Q: The target is a bacterial nucleotidyltransferase family protein: MLNQQLILPHKKINSFCQKWNVVEFALFGSVLRSDFNQSSDVDVLVTFAPDSQTSLFDLAQMQIELQEIFSRPVDLVEKSSLKNPYRKSEIIESALIVFQSENQL

The starting binder is a nanobody: EVQLVESGGGVVQPGGSLRLSCVASRIIPSSDHMAWYRQTPGNQRDWLATILNEGLKVYADSVKGRFTVSRDNAKNTVYLQMNSLRPEDTALYYCRDDKRSYWGQGTLVTVSS

Backbone model:
Amino acid sequence: MLNQQLILPHKKINSFCQKWNVVEFALFGSVLRSDFNQSSDVDVLVTFAPDSQTSLFDLAQMQIELQEIFSRPVDLVEKSSLKNPYRKSEIIESALIVFQSENQL
Amino acid sequence: EVQLVESGGGVVQPGGSLRLSCVASRIIPSSDHMAWYRQTPGNQRDWLATILNEGLKVYADSVKGRFTVSRDNAKNTVYLQMNSLRPEDTALYYCRDDKRSYWGQGTLVTVSS
Repeated sequence: MLNQQLILPHKKINSFCQKWNVVEFALFGSVLRSDFNQSSDVDVLVTFAPDSQTSLFDLAQMQIELQEIFSRPVDLVEKSSLKNPYRKSEIIESALIVFQSENQL
Repeated sequence: EVQLVESGGGVVQPGGSLRLSCVASRIIPSSDHMAWYRQTPGNQRDWLATILNEGLKVYADSVKGRFTVSRDNAKNTVYLQMNSLRPEDTALYYCRDDKRSYWGQGTLVTVSS
């Protein structure tokens, strides 16, 4: 487990973000740790543009698509839905950003 | 404020190698994630690689096995070793401190015969 490398399907991630108007896509949780394995879920943090009106049905479809992209269960979290300030700060500070739109301030 | 300065860009032939450097104006905490991006005209900046504070290296699949990210905290520098370069690698390359959202000015890499 020493000197681990992680390879991401970034072209598929970029296409996903373009399709759903995601302005920032990040990974957090166990995927960033040395104990990540084939049974681990992928924790994904997404940020939408301020004027976006993403429905619950959209989020469900997004999660299905991400599970296909990563070939495993995905826990999709919208950044604006994080309410606990300690959890929010910890996730944001540790998150691995792999897509960020030029429209983000 | 931290300024990041990329260097090491240039013109190389396909199959060639370059080593990019990113030097920060102030000490970057070792806990910061440092990333490399590239950009072609008319397109968004495209993420390539990140080195995390625990030494984990994460790569986009498009550069798998060709690019290696590393850091030297004593020199306050992050590197991108680029091997087996292809014409599609031609771009302006940026480093970024993800925690602080700082961008450098970029260094140009041109891969052509």

Where do they meet?

A: Numbering each chain sequentially, the nanobody's CDR2 runs alongside target strand residues Q5 to L8, pairing backbone to backbone. Binder W47, T50, L52 and V58 cover a hydrophobic patch of target L6, L8, L32, L96 and V98, while CDR1 and CDR3 reach target S94, E93 and Q100. All structures and binding effects here are computed, with nothing measured in an assay.

Q: The first candidate mutates binder D to F at position 98, in CDR3. What happens?

A: It brings a large predicted loss. D98 only grazes target I97, whereas F98 lies against S94, A95 and L96. Elsewhere, binder D46 trades its hydrogen bond to target N14 for contact with H10. A rigid, nonpolar ring may fit this spot poorly despite touching more.

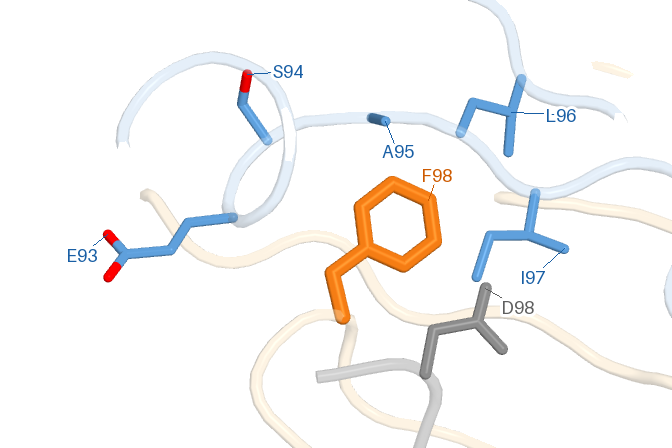
D to F at binder position 98 beside target E93 to I97, with the old side chain gray, the new one orange and target residues blue. Only one of the repeated predictions is pictured each time, with dashes for its possible hydrogen bonds; the text follows the consensus of the predictions, so the two can differ.

Q: What about E to N at position 54, in CDR2?

A: The modelled interface improves. E54 hardly reaches target L32, but N54 hydrogen bonds to its backbone. A short, neutral amide can donate a bond where a carboxylate cannot, which plausibly explains the gain. N54 joins the baseline, the best design so far.

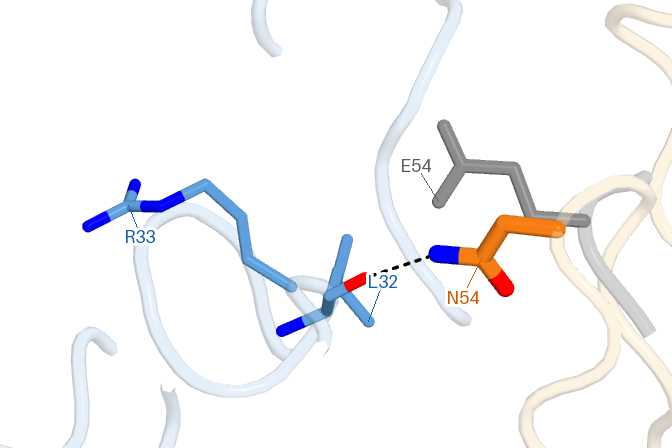
E to N at position 54, with target L32 and R33.

Q: And T to R at position 50, also in CDR2?

A: Computed binding drops sharply, and the nanobody can no longer be placed reliably. T50 rests against target L96, where a long, charged side chain probably finds neither room nor a partner. T50 stays.

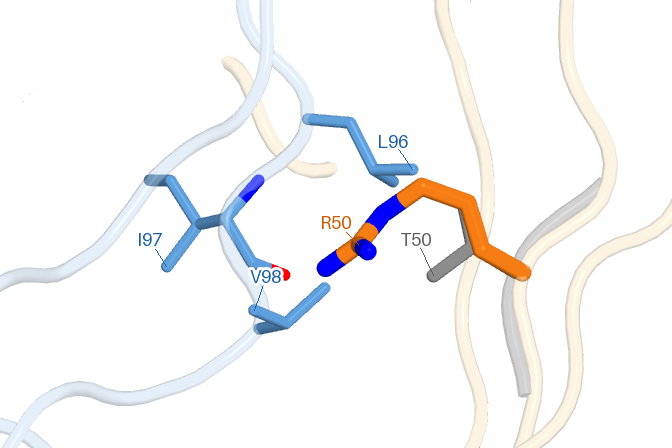
T to R at position 50, overlaid on the earlier pose, with target L96, I97 and V98.

Q: Suppose CDR2 takes G to N at position 55 and L to G at position 56?

A: That is expected to hurt badly, and no trustworthy pose emerges. G55 just brushes target N3 and Q4, while L56 nestles against Q4, Q5 and L32. Removing the leucine side chain is a plausible cause, but the mutations are not separated. Neither is kept.

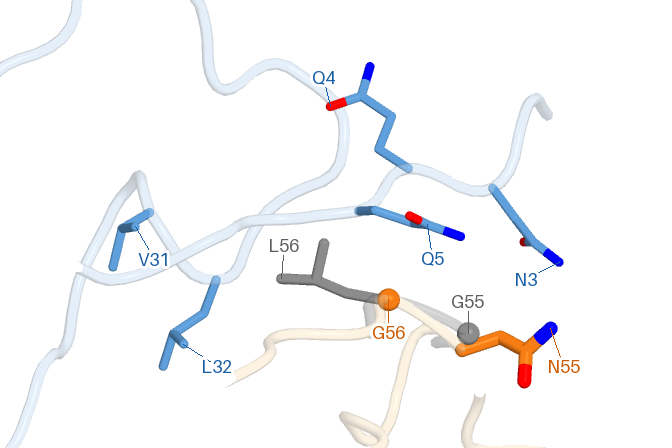
G to N at position 55 and L to G at 56, overlaid on the earlier pose, with target N3 to Q5, V31 and L32.

Q: How does H to W at position 33, in CDR1, fare?

A: The modelled interface deteriorates greatly. H33 hydrogen bonds to the backbone of target S94 and touches L96. W33 bonds to the A95 backbone instead and spreads over A95, L96 and I97, while binder K99 loses contact with target E93. The larger ring may displace its neighbours, and the baseline keeps H33.

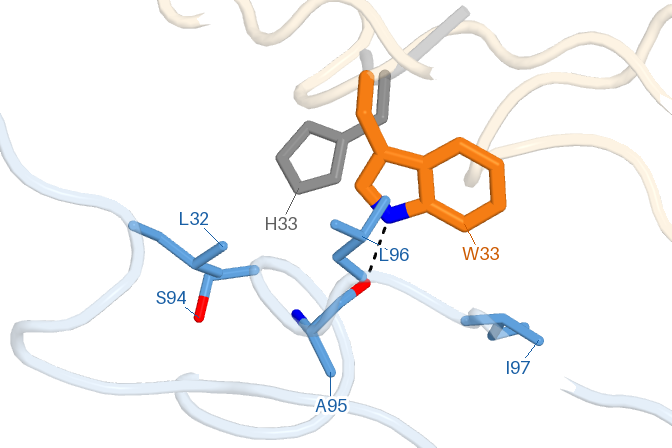
H to W at position 33, with target L32 and S94 to I97.

Q: What of L to F at position 52 with G to D at position 55?

A: The pair gives a large predicted loss and is dropped. F52 retains the leucine's contacts with target L32 and L96 and adds V31, while D55, like glycine, scarcely meets the target. Binder W47 and L56 gain contacts, but the hydrogen bonds from binder H33, D46 and N54 to target S94, N14 and L32 disappear. Added bulk may shift the interface, though either mutation could be responsible.

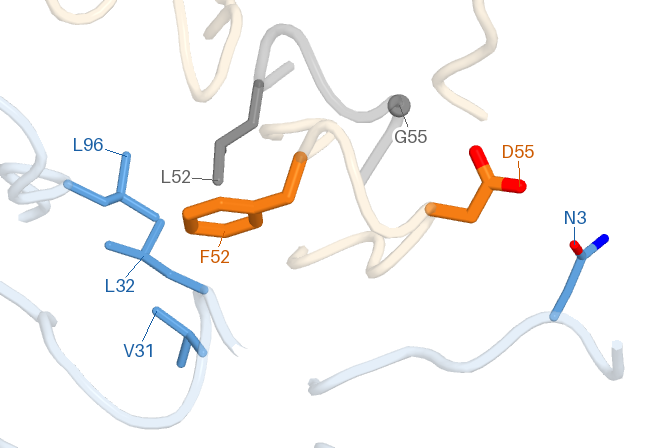
L to F at position 52 and G to D at 55, with target N3, V31, L32 and L96.

Q: And G to Q at position 55 alone?

A: Computed binding goes down steeply. Q55 makes a backbone hydrogen bond with target Q4, which glycine merely skims. However, binder N54 loses its bond to target L32, and binder L56 leaves target Q5. This particular side chain seems to rearrange the CDR2 turn, so G55 remains.

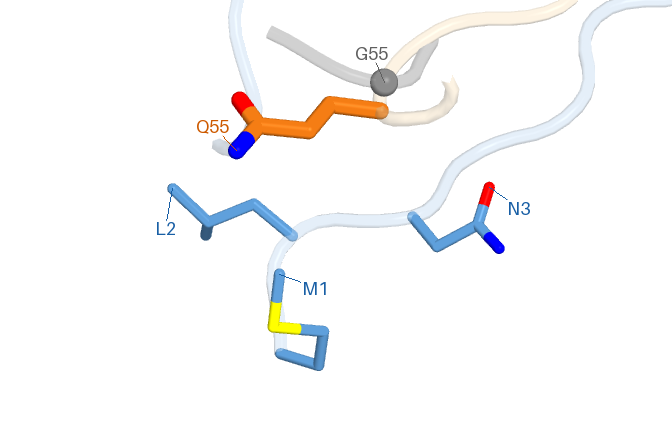
G to Q at position 55, with target M1, L2 and N3.

Q: What if G to D at position 55 comes with K to R at position 99, in CDR3?

A: Predicted binding is about unchanged, so the baseline stands. D55 only brushes target N3. R99 keeps the lysine's contact with target E93 and adds hydrogen bonds to the I92 and E93 backbone. Since D55 is tolerated here, F52 becomes the likelier cause of the earlier loss, unless R99 is masking a cost.

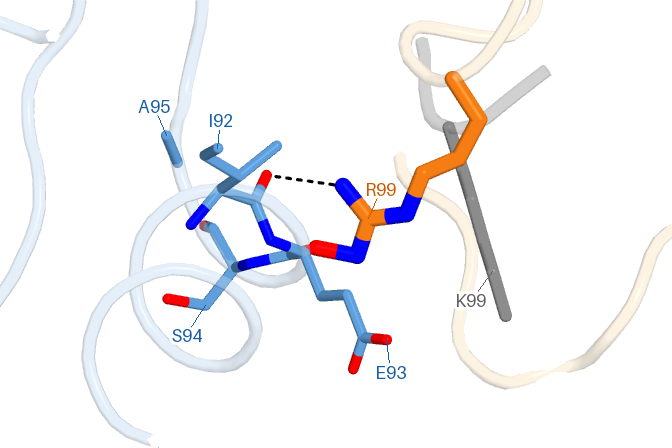
K to R at position 99, with target I92 to A95.

Q: How about D to R at position 32, in CDR1, with K to R at position 57, in CDR2?

A: Together they bring a predicted gain, and both enter the baseline. Neither residue at position 32 touches the target consistently. K57 pairs through its backbone with target Q4 and L6, and R57 only with L6. These contacts do not explain the gain, and neither mutation can be credited alone.

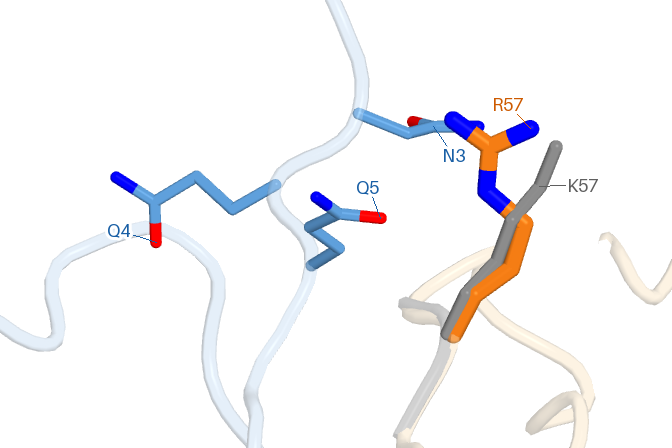
K to R at position 57, with target N3, Q4 and Q5.

Q: And T to V at position 50 with L to R at position 56?

A: The predicted loss is large, with no dependable pose, and both are discarded. T50 normally meets target L96, and L56 meets Q4, Q5 and L32. Valine is close to threonine in shape, so putting a charge in the leucine's place looks more suspect, but that is only an inference.

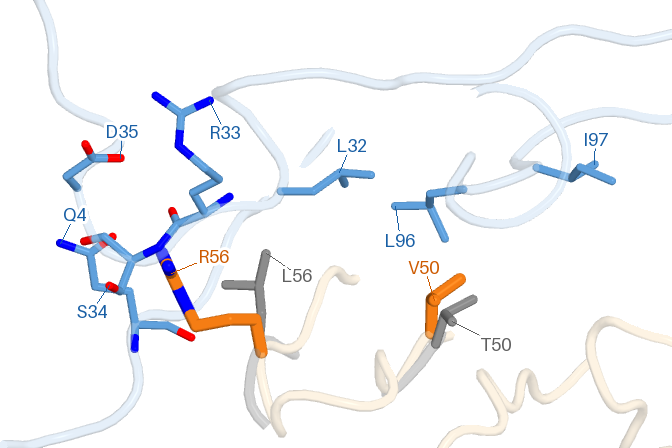
T to V at position 50 and L to R at 56, overlaid on the earlier pose, with target Q4, L32 to D35, L96 and I97.

Q: What comes of V to P at position 58, in CDR2, with D to G at position 98?

A: They are expected to hurt severely, and the binding position becomes uncertain. In the baseline, V58 sits among target L6, L8 and L96, and D98 now hydrogen bonds to the I97 backbone. Proline could distort the paired strand, while glycine has no side chain to offer I97. Either may matter, and neither carries forward.

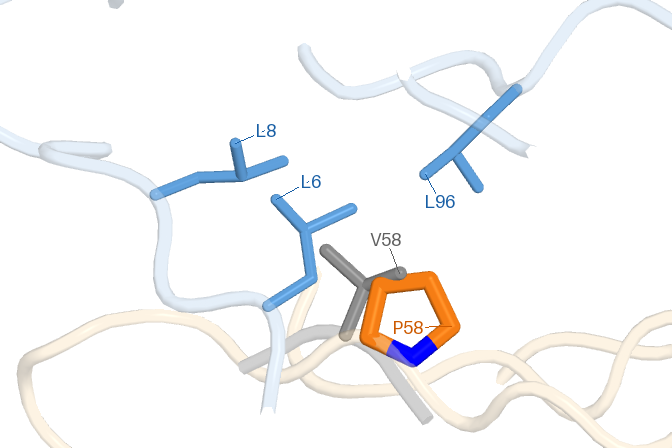
V to P at position 58, with target L6, L8 and L96.

Q: In CDR1, what about S to R at position 30 with H to Y at position 33?

A: Computed binding falls a long way, leaving the baseline as it is. Position 30 makes no lasting contact either way. Y33, like tryptophan, swaps the S94 backbone bond for one to A95, and lies against A95 and L96. Binder R32, Y37 and Q44 gain contacts, but framework R45 loses its hold on target E102, including a salt bridge. The parallel with W33 points to ring size, though R30 may contribute.

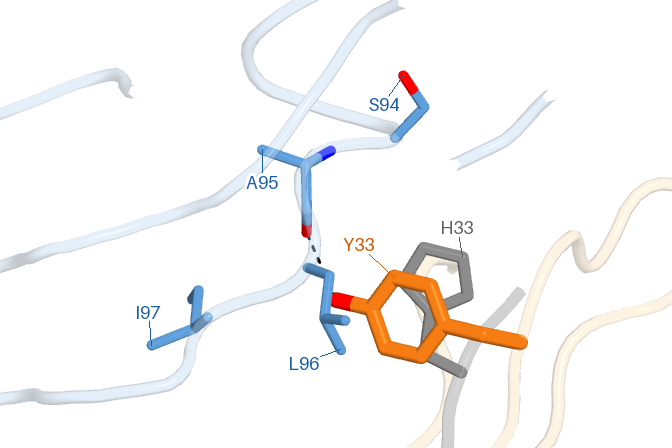
H to Y at position 33, with target S94 to I97.

Q: And R to M at position 57 with K to R at position 99?

A: The modelled interface holds roughly level, and neither is adopted. M57 keeps the backbone pairing with target L6 and restores that with Q4. R99 still touches target E93 but lacks the bond K99 now makes to the A95 backbone. Position 57 appears to work mainly through its backbone, which would explain its tolerance.

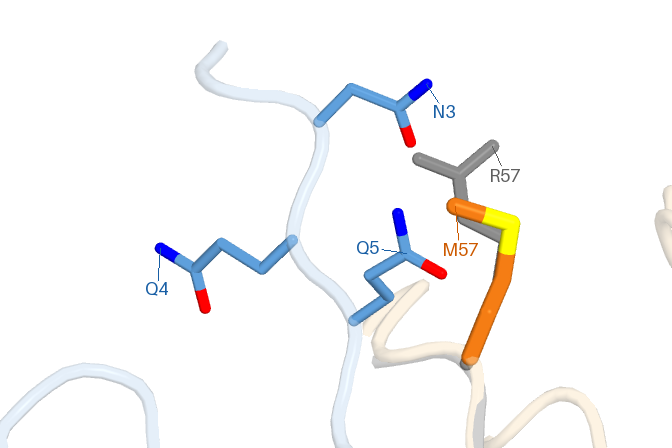
R to M at position 57, with target N3, Q4 and Q5.

Q: What does K to V at position 99 do?

A: Computed binding goes down. K99 reaches target E93 and the A95 backbone, whereas V99 holds on to nothing. Valine probably lacks the reach and positive charge that suit this acidic neighbour, so K99 is retained.

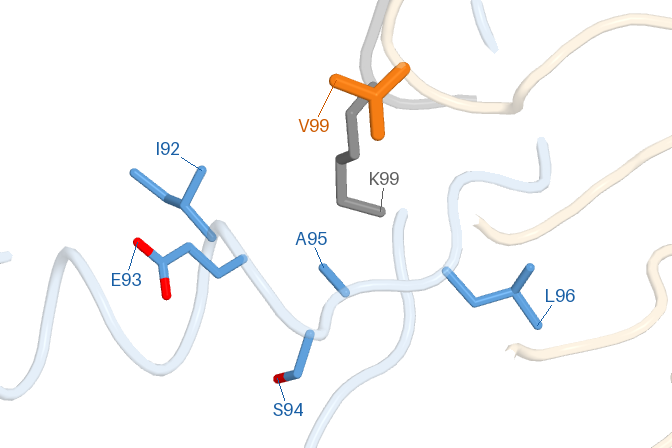
K to V at position 99, with target I92 to L96.

Q: And K to T at position 99?

A: This too is expected to hurt. T99 gives up the same E93 and A95 contacts, although binder D46 gains a hydrogen bond to target H10. Polarity alone seems insufficient in so short a side chain, and lysine stays.

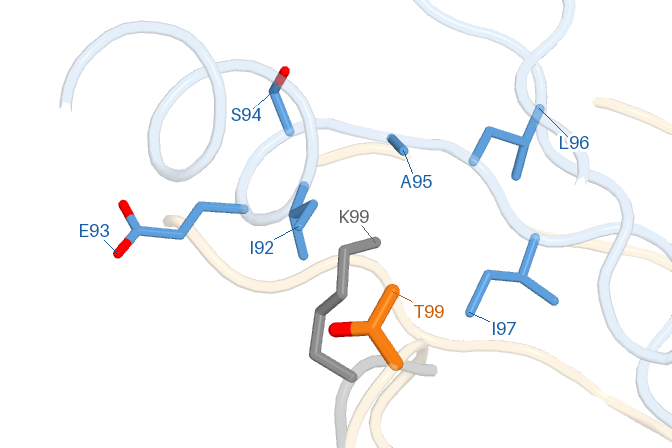
K to T at position 99, with target I92 to I97.

Q: What about D to Q at position 98?

A: The modelled interface improves, and Q98 is kept. D98 bonds only to the backbone of target I97. Q98 bonds to the backbone of both A95 and I97 and lies along L96 and I97, though binder K99 no longer presses against target E93. A flexible amide that both donates and accepts hydrogen bonds seems to suit this exposed backbone better than aspartate or phenylalanine.

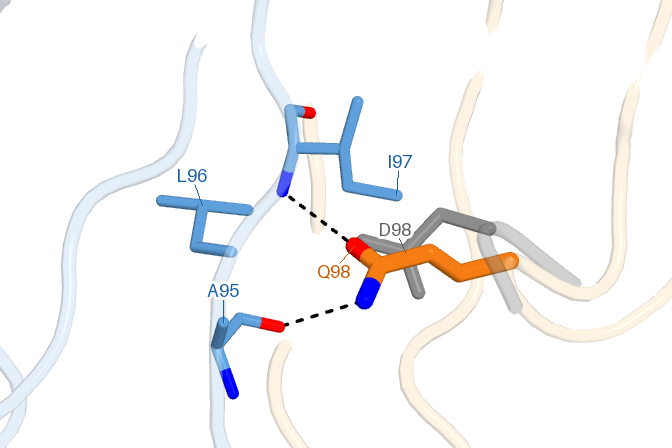
D to Q at position 98, with target A95, L96 and I97.

Q: Which design comes out best overall?

A: The one carrying R32, N54, R57 and Q98, which shows a large predicted gain over the start and a confidently modelled interface: EVQLVESGGGVVQPGGSLRLSCVASRIIPSSRHMAWYRQTPGNQRDWLATILNNGLRVYADSVKGRFTVSRDNAKNTVYLQMNSLRPEDTALYYCRDQKRSYWGQGTLVTVSS

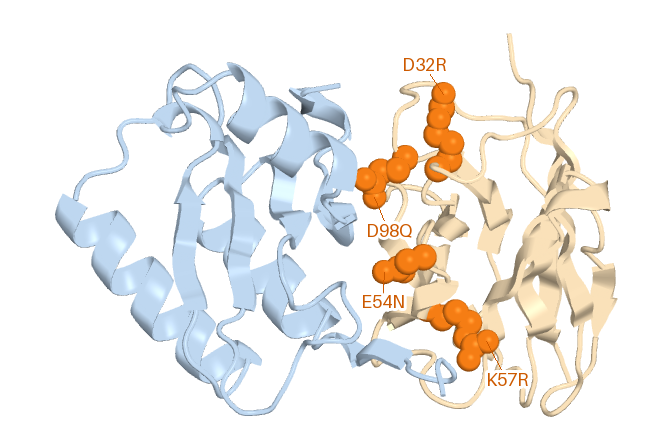
The final complex, with the target pale blue, the binder pale orange and side chains that differ from the start as orange spheres.

Q: So what does this target want from a binder?

A: The predictions favor backbone pairing of binder R57, Y59 and D61 with target L6 and L8, beside close-fitting W47, T50, L52, L56 and V58 over the hydrophobic patch. Around that core they favor polar groups of the right reach: histidine at 33 for the S94 backbone, asparagine at 54 for the L32 backbone, and glutamine at 98 for the A95 and I97 backbone. Position 99 appears to need a long, positive side chain, and K99 forms a salt bridge with target E93 in the final model. Binder R45, D46 and R96 add links to target E102, N14 and Q100. Arginines at 32 and 57 are favored as a pair, for unclear reasons.

The predictions disfavor large aromatics at 33 and 98, arginine at 50, glutamine at 55 and short side chains at 99. Phenylalanine at 52, proline at 58 and replacing L56 also look risky, though each appears only alongside another mutation. Extra contact is not expected to help when it costs the polar bonds already in place.